User: The target is an archaeal NUDIX domain-containing protein, possibly just one domain of it.

Target sequence: MISSEKYKDILEEIPICCVDLLIHEGKKILLIKRNEEPEKNKWALIGGRIHKKESLINAVKRKAFEEIGCEIEIEKFLGVYETVFDKGSFEDLKTGIHTINMTYLARLKNPKEEIKVDSTSSEYKWFNKIEKNIAIAVQKVIKDSKILD

Starting minibinder: MSEEERRERDAEKMEAELRRDLDKMEFVLERAKDDGNRERYRSLAEFMEEDFRKKRRQMEEYGLDTGLIDRAIEIAREIR

This is the structural model for those sequences.
Amino acid sequence: MISSEKYKDILEEIPICCVDLLIHEGKKILLIKRNEEPEKNKWALIGGRIHKKESLINAVKRKAFEEIGCEIEIEKFLGVYETVFDKGSFEDLKTGIHTINMTYLARLKNPKEEIKVDSTSSEYKWFNKIEKNIAIAVQKVIKDSKILD
Amino acid sequence: MSEEERRERDAEKMEAELRRDLDKMEFVLERAKDDGNRERYRSLAEFMEEDFRKKRRQMEEYGLDTGLIDRAIEIAREIR
């Protein structure tokens, strides 16, 4: 396990590999509201850091459980996306944060099952159109997916 | 900050993460208790048990308390 101080040092020096999930049912997509910087109070994909020696598929399954308590079925790989945030946008990092996001299209394995977000985090919402308060990087993923077309 | 203070802070963050994981497993267990639903959640419970056991092994290697992760594993086994 990495201490929080060592993890901050790593964030300062290298980009971090993450997975992201665009979960949809028909022509609506599931987003969660961030409680943390960067982009606090913006709607974002579920996802996060890949653990060392963890496969991409296992990472997306784990993040789905962790963030919404659900099992997902992966439909396809949407591509690689990046986020870059400037100094001071996250955890007092002096150089900002840079993430490389392997992004997947998925569905809930059990349609209409109840979603539970973290007690310390966000709401969830199903969107049928792109709205201004969706994070900019996420708007690009949604557009590329053509789910809402 | 002293080394002991850093360890205590890191332990508190780990505990918060584990409590969130535990809350999610309890939520899944409640859904699984409905008549006919246990089978729907068996694959998720099996996947999460495996993931929790990997985390538990790491925690043991670092001498960390495993009480919360053990509860999460127990719930996953109960769903199965």

Where is the site?

Reply: It spans the target's N-terminus, the helix carrying F65, and loops around E71 and K109 to D118. Two binder helices face it. Every structure and binding outcome here is computed rather than measured.

User: Compare S to A at binder position 43 with the starting design: which binds more tightly?

Reply: The starting design, by a wide predicted margin. S43, on helix 2, hydrogen-bonds to target E71. Alanine lacks the hydroxyl, which may explain why the mutant has no reliable placement.

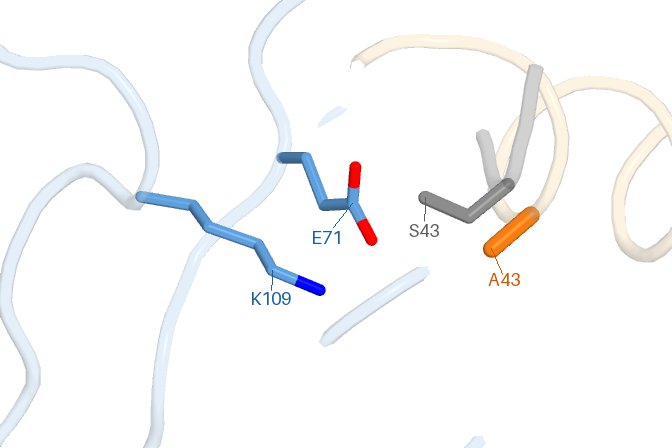
S to A at position 43 near target E71 and K109, with the old side chain gray, the new orange and target residues blue. Each close-up shows one of several predicted models, with close polar atoms joined by dashes; the text goes by what most predictions agree on, which may be fewer bonds.

User: Should I prioritize K to Q at position 24?

Reply: No, predicted binding falls sharply. K24, on helix 1, lies against target F65, G69, K116 and V117, hydrogen-bonds to the E66 backbone and forms a salt bridge with D118. Shorter, neutral glutamine probably cannot do all that, and the docking becomes uncertain.

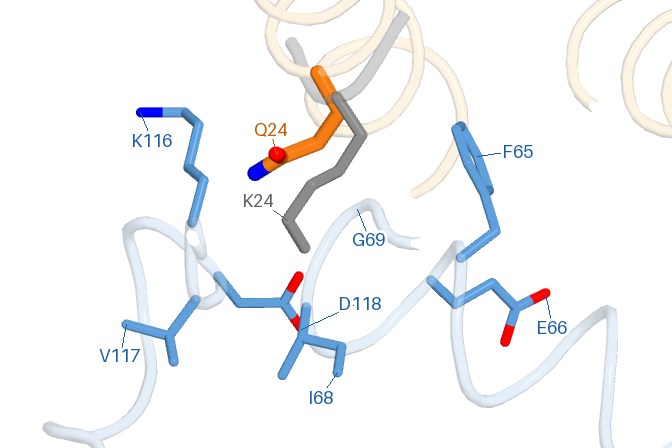
K to Q at position 24, overlaid on the earlier pose near target F65, E66, K116 and D118.

User: How does F to Y at position 27 alter recognition?

Reply: Predicted recognition worsens greatly, with no dependable pose. F27, on helix 1, rests against target E114 and K116. The added hydroxyl may lack room or a partner there.

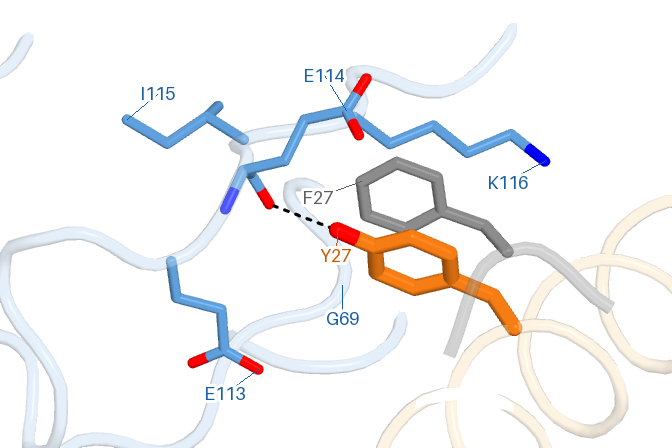
F to Y at position 27 near target E114, I115 and K116.

User: Which binds more tightly, M to E at position 25 or the running best?

Reply: The running best is predicted to. M25, on helix 1, touches target F65. A carboxylate is likely a poor neighbour for that greasy ring, and the mutant's placement is doubtful.

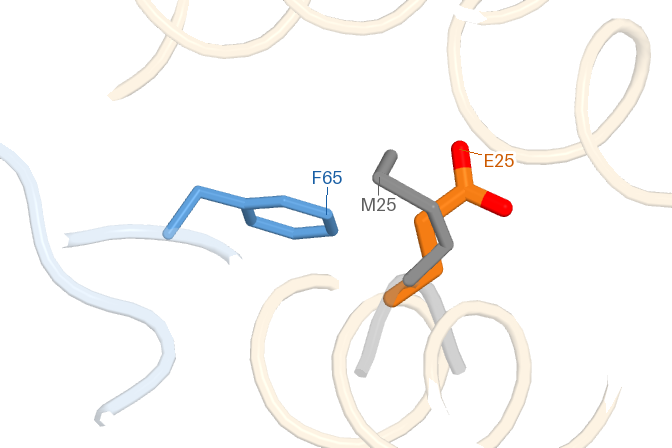
M to E at position 25 beside target F65.

User: Is K to E at position 55 worth prioritizing?

Reply: No, expected binding drops steeply, and no convincing complex forms. K55, on helix 2, only grazes target M1, so its contacts don't explain the loss.

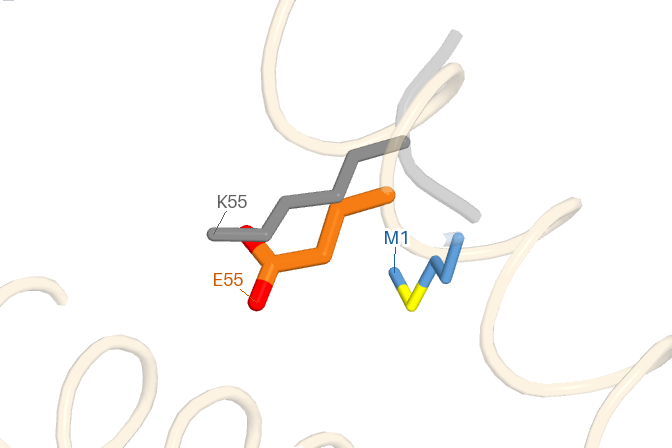
K to E at position 55, overlaid on the earlier pose near target M1.

User: What does L to H at position 44 do to recognition?

Reply: Modelled recognition is much poorer. L44, on helix 2, nestles against target F65 and E71. A flat, polar ring probably fills that space badly, and the binder no longer settles clearly.

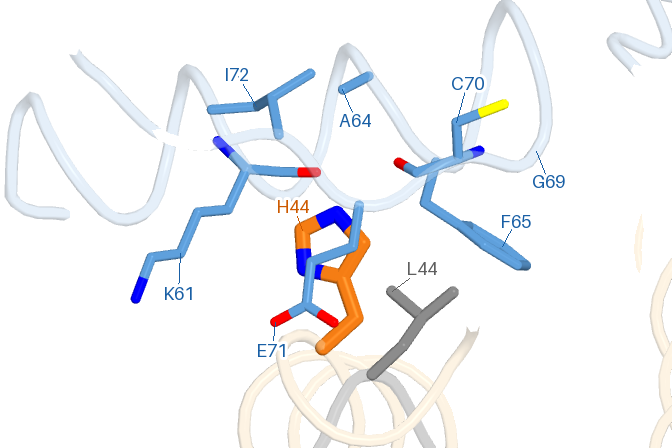
L to H at position 44, overlaid on the earlier pose near target F65, C70 and E71.

User: Between D to G at position 10 and the running best, which binds better?

Reply: The running best, by far, in the predictions. D10, on helix 1, touches target S3 and hydrogen-bonds to both backbone and side chain of S4. Glycine removes that side chain and may loosen the helix, leaving the pose unresolved.

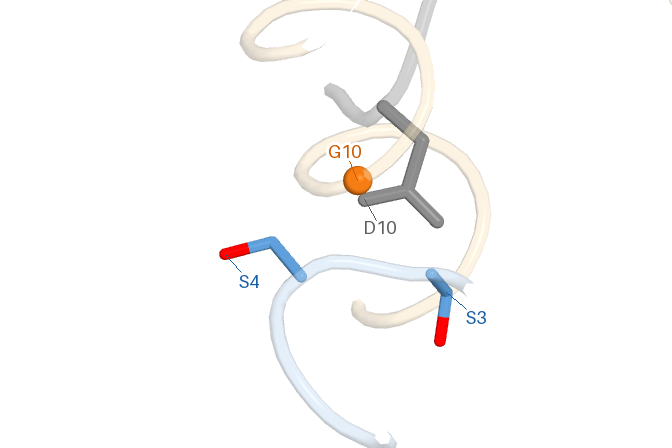
D to G at position 10 near target S3 and S4.

User: Should I prioritize E to K at position 26?

Reply: No, computed binding falls heavily, and the placement is unreliable. E26, on helix 1, has no lasting target contact, so the interface offers no explanation.

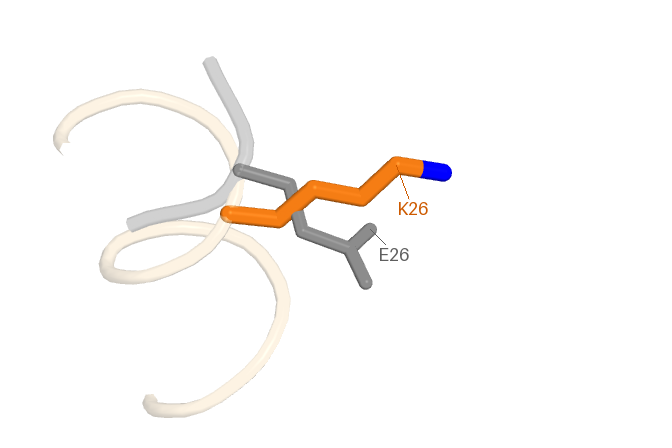
E to K at position 26, with no target residue close enough to draw.

User: How does R to Q at position 40 affect recognition?

Reply: It is predicted to suffer badly. R40, on helix 2, leans on target N110. Glutamine may be too short to reach, though no trustworthy pose is available to check.

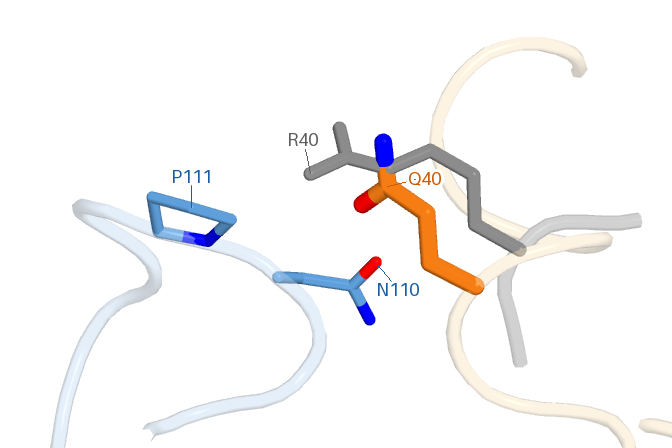
R to Q at position 40, overlaid on the earlier pose near target N110 and P111.

User: Compare M to V at position 25 with the running best: which binds more tightly?

Reply: The running best, by a large computed margin. Valine is nonpolar, yet like glutamate it yields no firm pose. The contact with target F65 seems to need methionine's flexible reach as well as its greasiness.

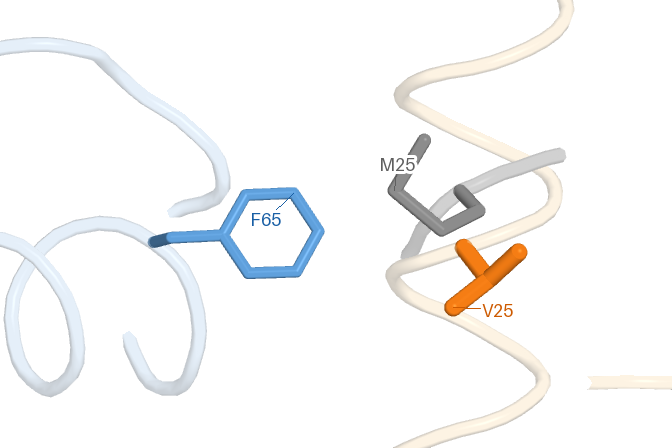
M to V at position 25 beside target F65.

User: Should I prioritize combining F to Y at position 47, D to N at position 51 and Y to R at position 62?

Reply: No, predicted binding is far weaker. On helix 2, F47 lies against target N58, K61 and R62, D51 sits by target R62 and E54, and Y62 touches target M1 and hydrogen-bonds to its backbone. The mutant's docking is uncertain, and no single swap can be blamed.

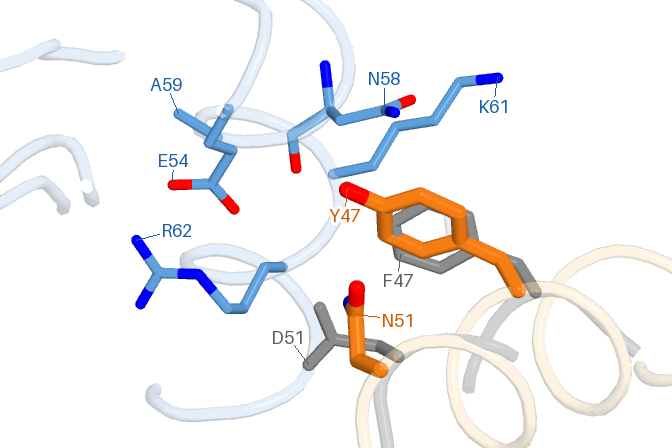
F to Y at position 47 and D to N at position 51, overlaid on the earlier pose near target E54, N58, K61 and R62.

User: How does D to N at position 21 alter recognition?

Reply: Predicted recognition improves greatly. D21, on helix 1, puts a negative charge close to target E66. Asparagine is similar in size but neutral, and only brushes target F65 and E66, so the gain probably comes from relieving repulsion. This mutant becomes the running best.

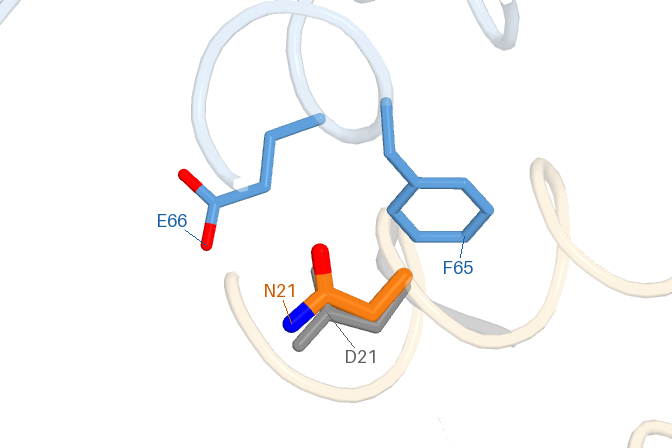
D to N at position 21 near target F65 and E66.

User: Which binds better, the running best or a mutant with K to L at position 24, F to Y at position 27 and L to Y at position 44?

Reply: The running best is expected to, by far. Leucine cannot make K24's hydrogen bonds to the backbone of target E66 and K116, and the tyrosines add polar bulk by target E114 and F65. No clear pose emerges. Any swap could contribute, though tyrosine at 27 already fares poorly alone.

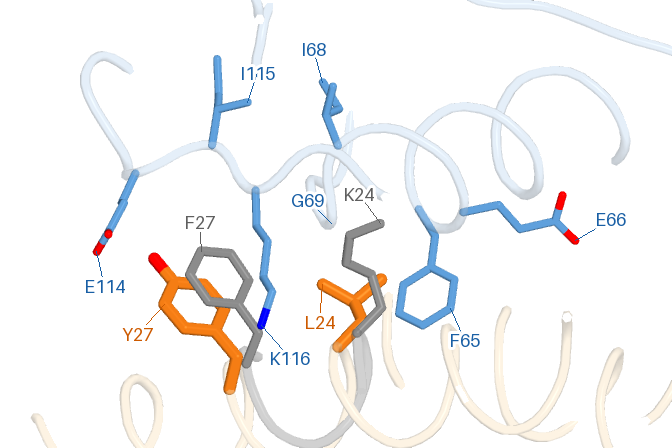
K to L at position 24 and F to Y at position 27, overlaid on the earlier pose near target F65, E66, E114 and K116.

User: Does D to R at position 34 deserve priority?

Reply: Yes, predicted binding rises. D34, on helix 1, has no lasting target contact, whereas the long, positive arginine forms a salt bridge with target E114, the likely source of the gain. Elsewhere, binder L64 now touches target M1, and binder R20 loses a salt bridge with target D118. The swap joins N21 in the running best.

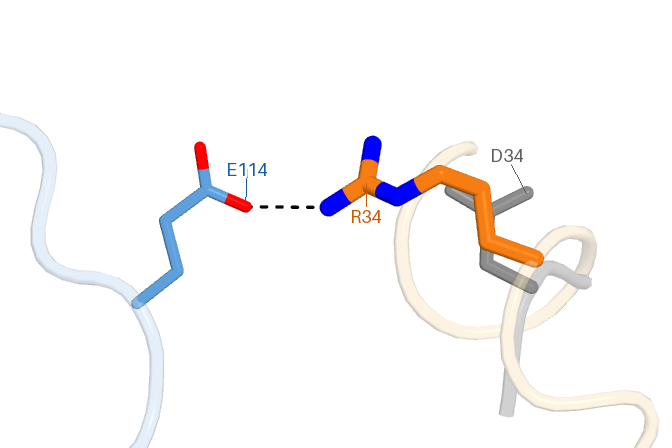
D to R at position 34 near target E114.

User: What does R to E at position 31 do to recognition?

Reply: Modelled recognition deteriorates sharply, with no credible placement. R31, on helix 1, hydrogen-bonds to the backbone of target G69 and E114 and pairs with E113. Glutamate cannot donate those bonds and probably repels this acidic loop.

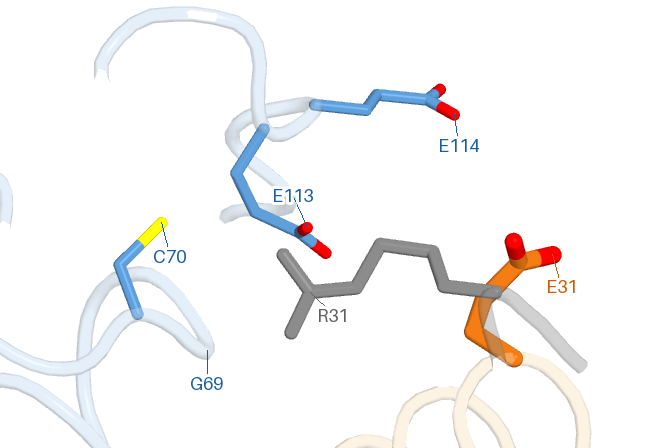
R to E at position 31 near target G69, E113 and E114.

User: Compare S to I at position 43 with the running best: which binds more tightly?

Reply: The running best, by a wide predicted margin. S43 now hydrogen-bonds to target E71 and K109, while isoleucine merely skims E71. Binder R20 gains contact with target T120, and binder K24 stops resting against target K116. Together with the alanine result, this suggests the hydroxyl matters.

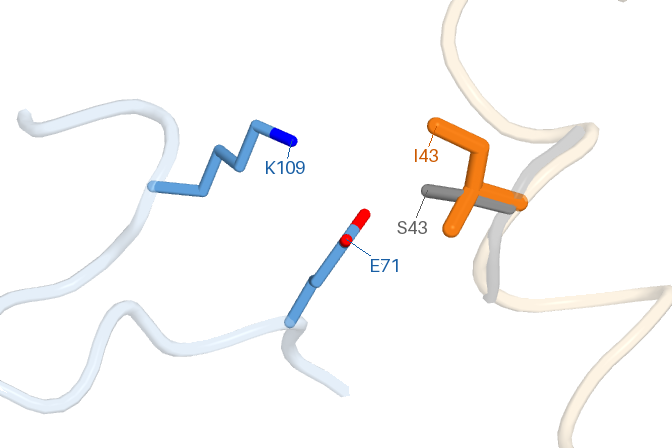
S to I at position 43 near target E71 and K109.

User: Should I prioritize combining R to E at position 9, R to K at position 31 and Q to E at position 58?

Reply: Yes, computed binding rises. On helix 1, position 9 has no lasting target contact either way, and K31 keeps arginine's bonds to target G69, E113 and E114, which suggests a positive donor is what counts. On helix 2, E58 rests against target M1, which glutamine only grazed. Binder L44 gains contact with target C70, while K24 loses its side-by-side contact with target K116. No swap can be credited alone, and all three carry forward.

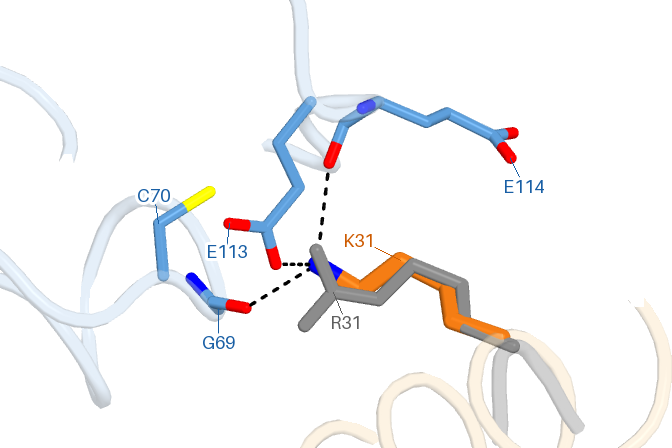
R to K at position 31 near target G69, E113 and E114.

User: Which design is best overall?

Reply: That mutant, which carries E9, N21, K31, R34 and E58. It is predicted to bind far better than the start, with a confidently modelled interface.

Final sequence: MSEEERREEDAEKMEAELRRNLDKMEFVLEKAKRDGNRERYRSLAEFMEEDFRKKRREMEEYGLDTGLIDRAIEIAREIR

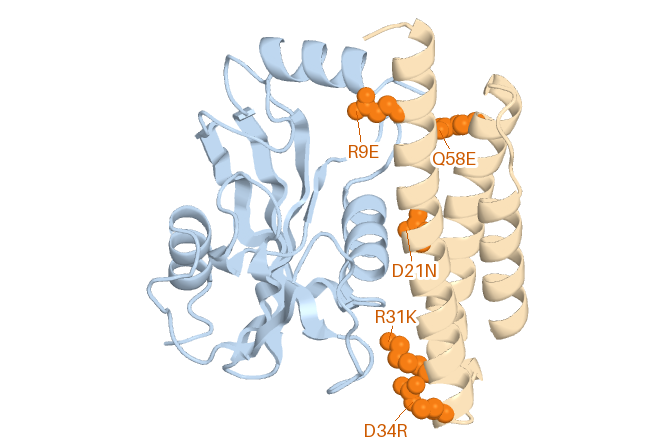
The final complex, with the target pale blue, the binder pale orange and the changed side chains as orange spheres.

User: What does this target want from a binder?

Reply: The predictions favor nonpolar side chains around target F65, notably binder M25 and L44, with V28, M48 and F52 alongside, and phenylalanine at 27 against the target's E114 to K116 loop. They favor positive residues at 31 and 34 facing target E113 and E114, lysine at 24 reaching the target backbone, and neutral asparagine at 21 near target E66. Binder S43 and D10 supply hydrogen bonds worth keeping, and R40 suits target N110.

They disfavor acidic residues at 21, 25 or 31, valine at 25, polar rings at 27 or 44, and losing the hydroxyl at 43. Reversing the charge at 26 or 55 is also disfavored, even though those positions make little or no contact with the target.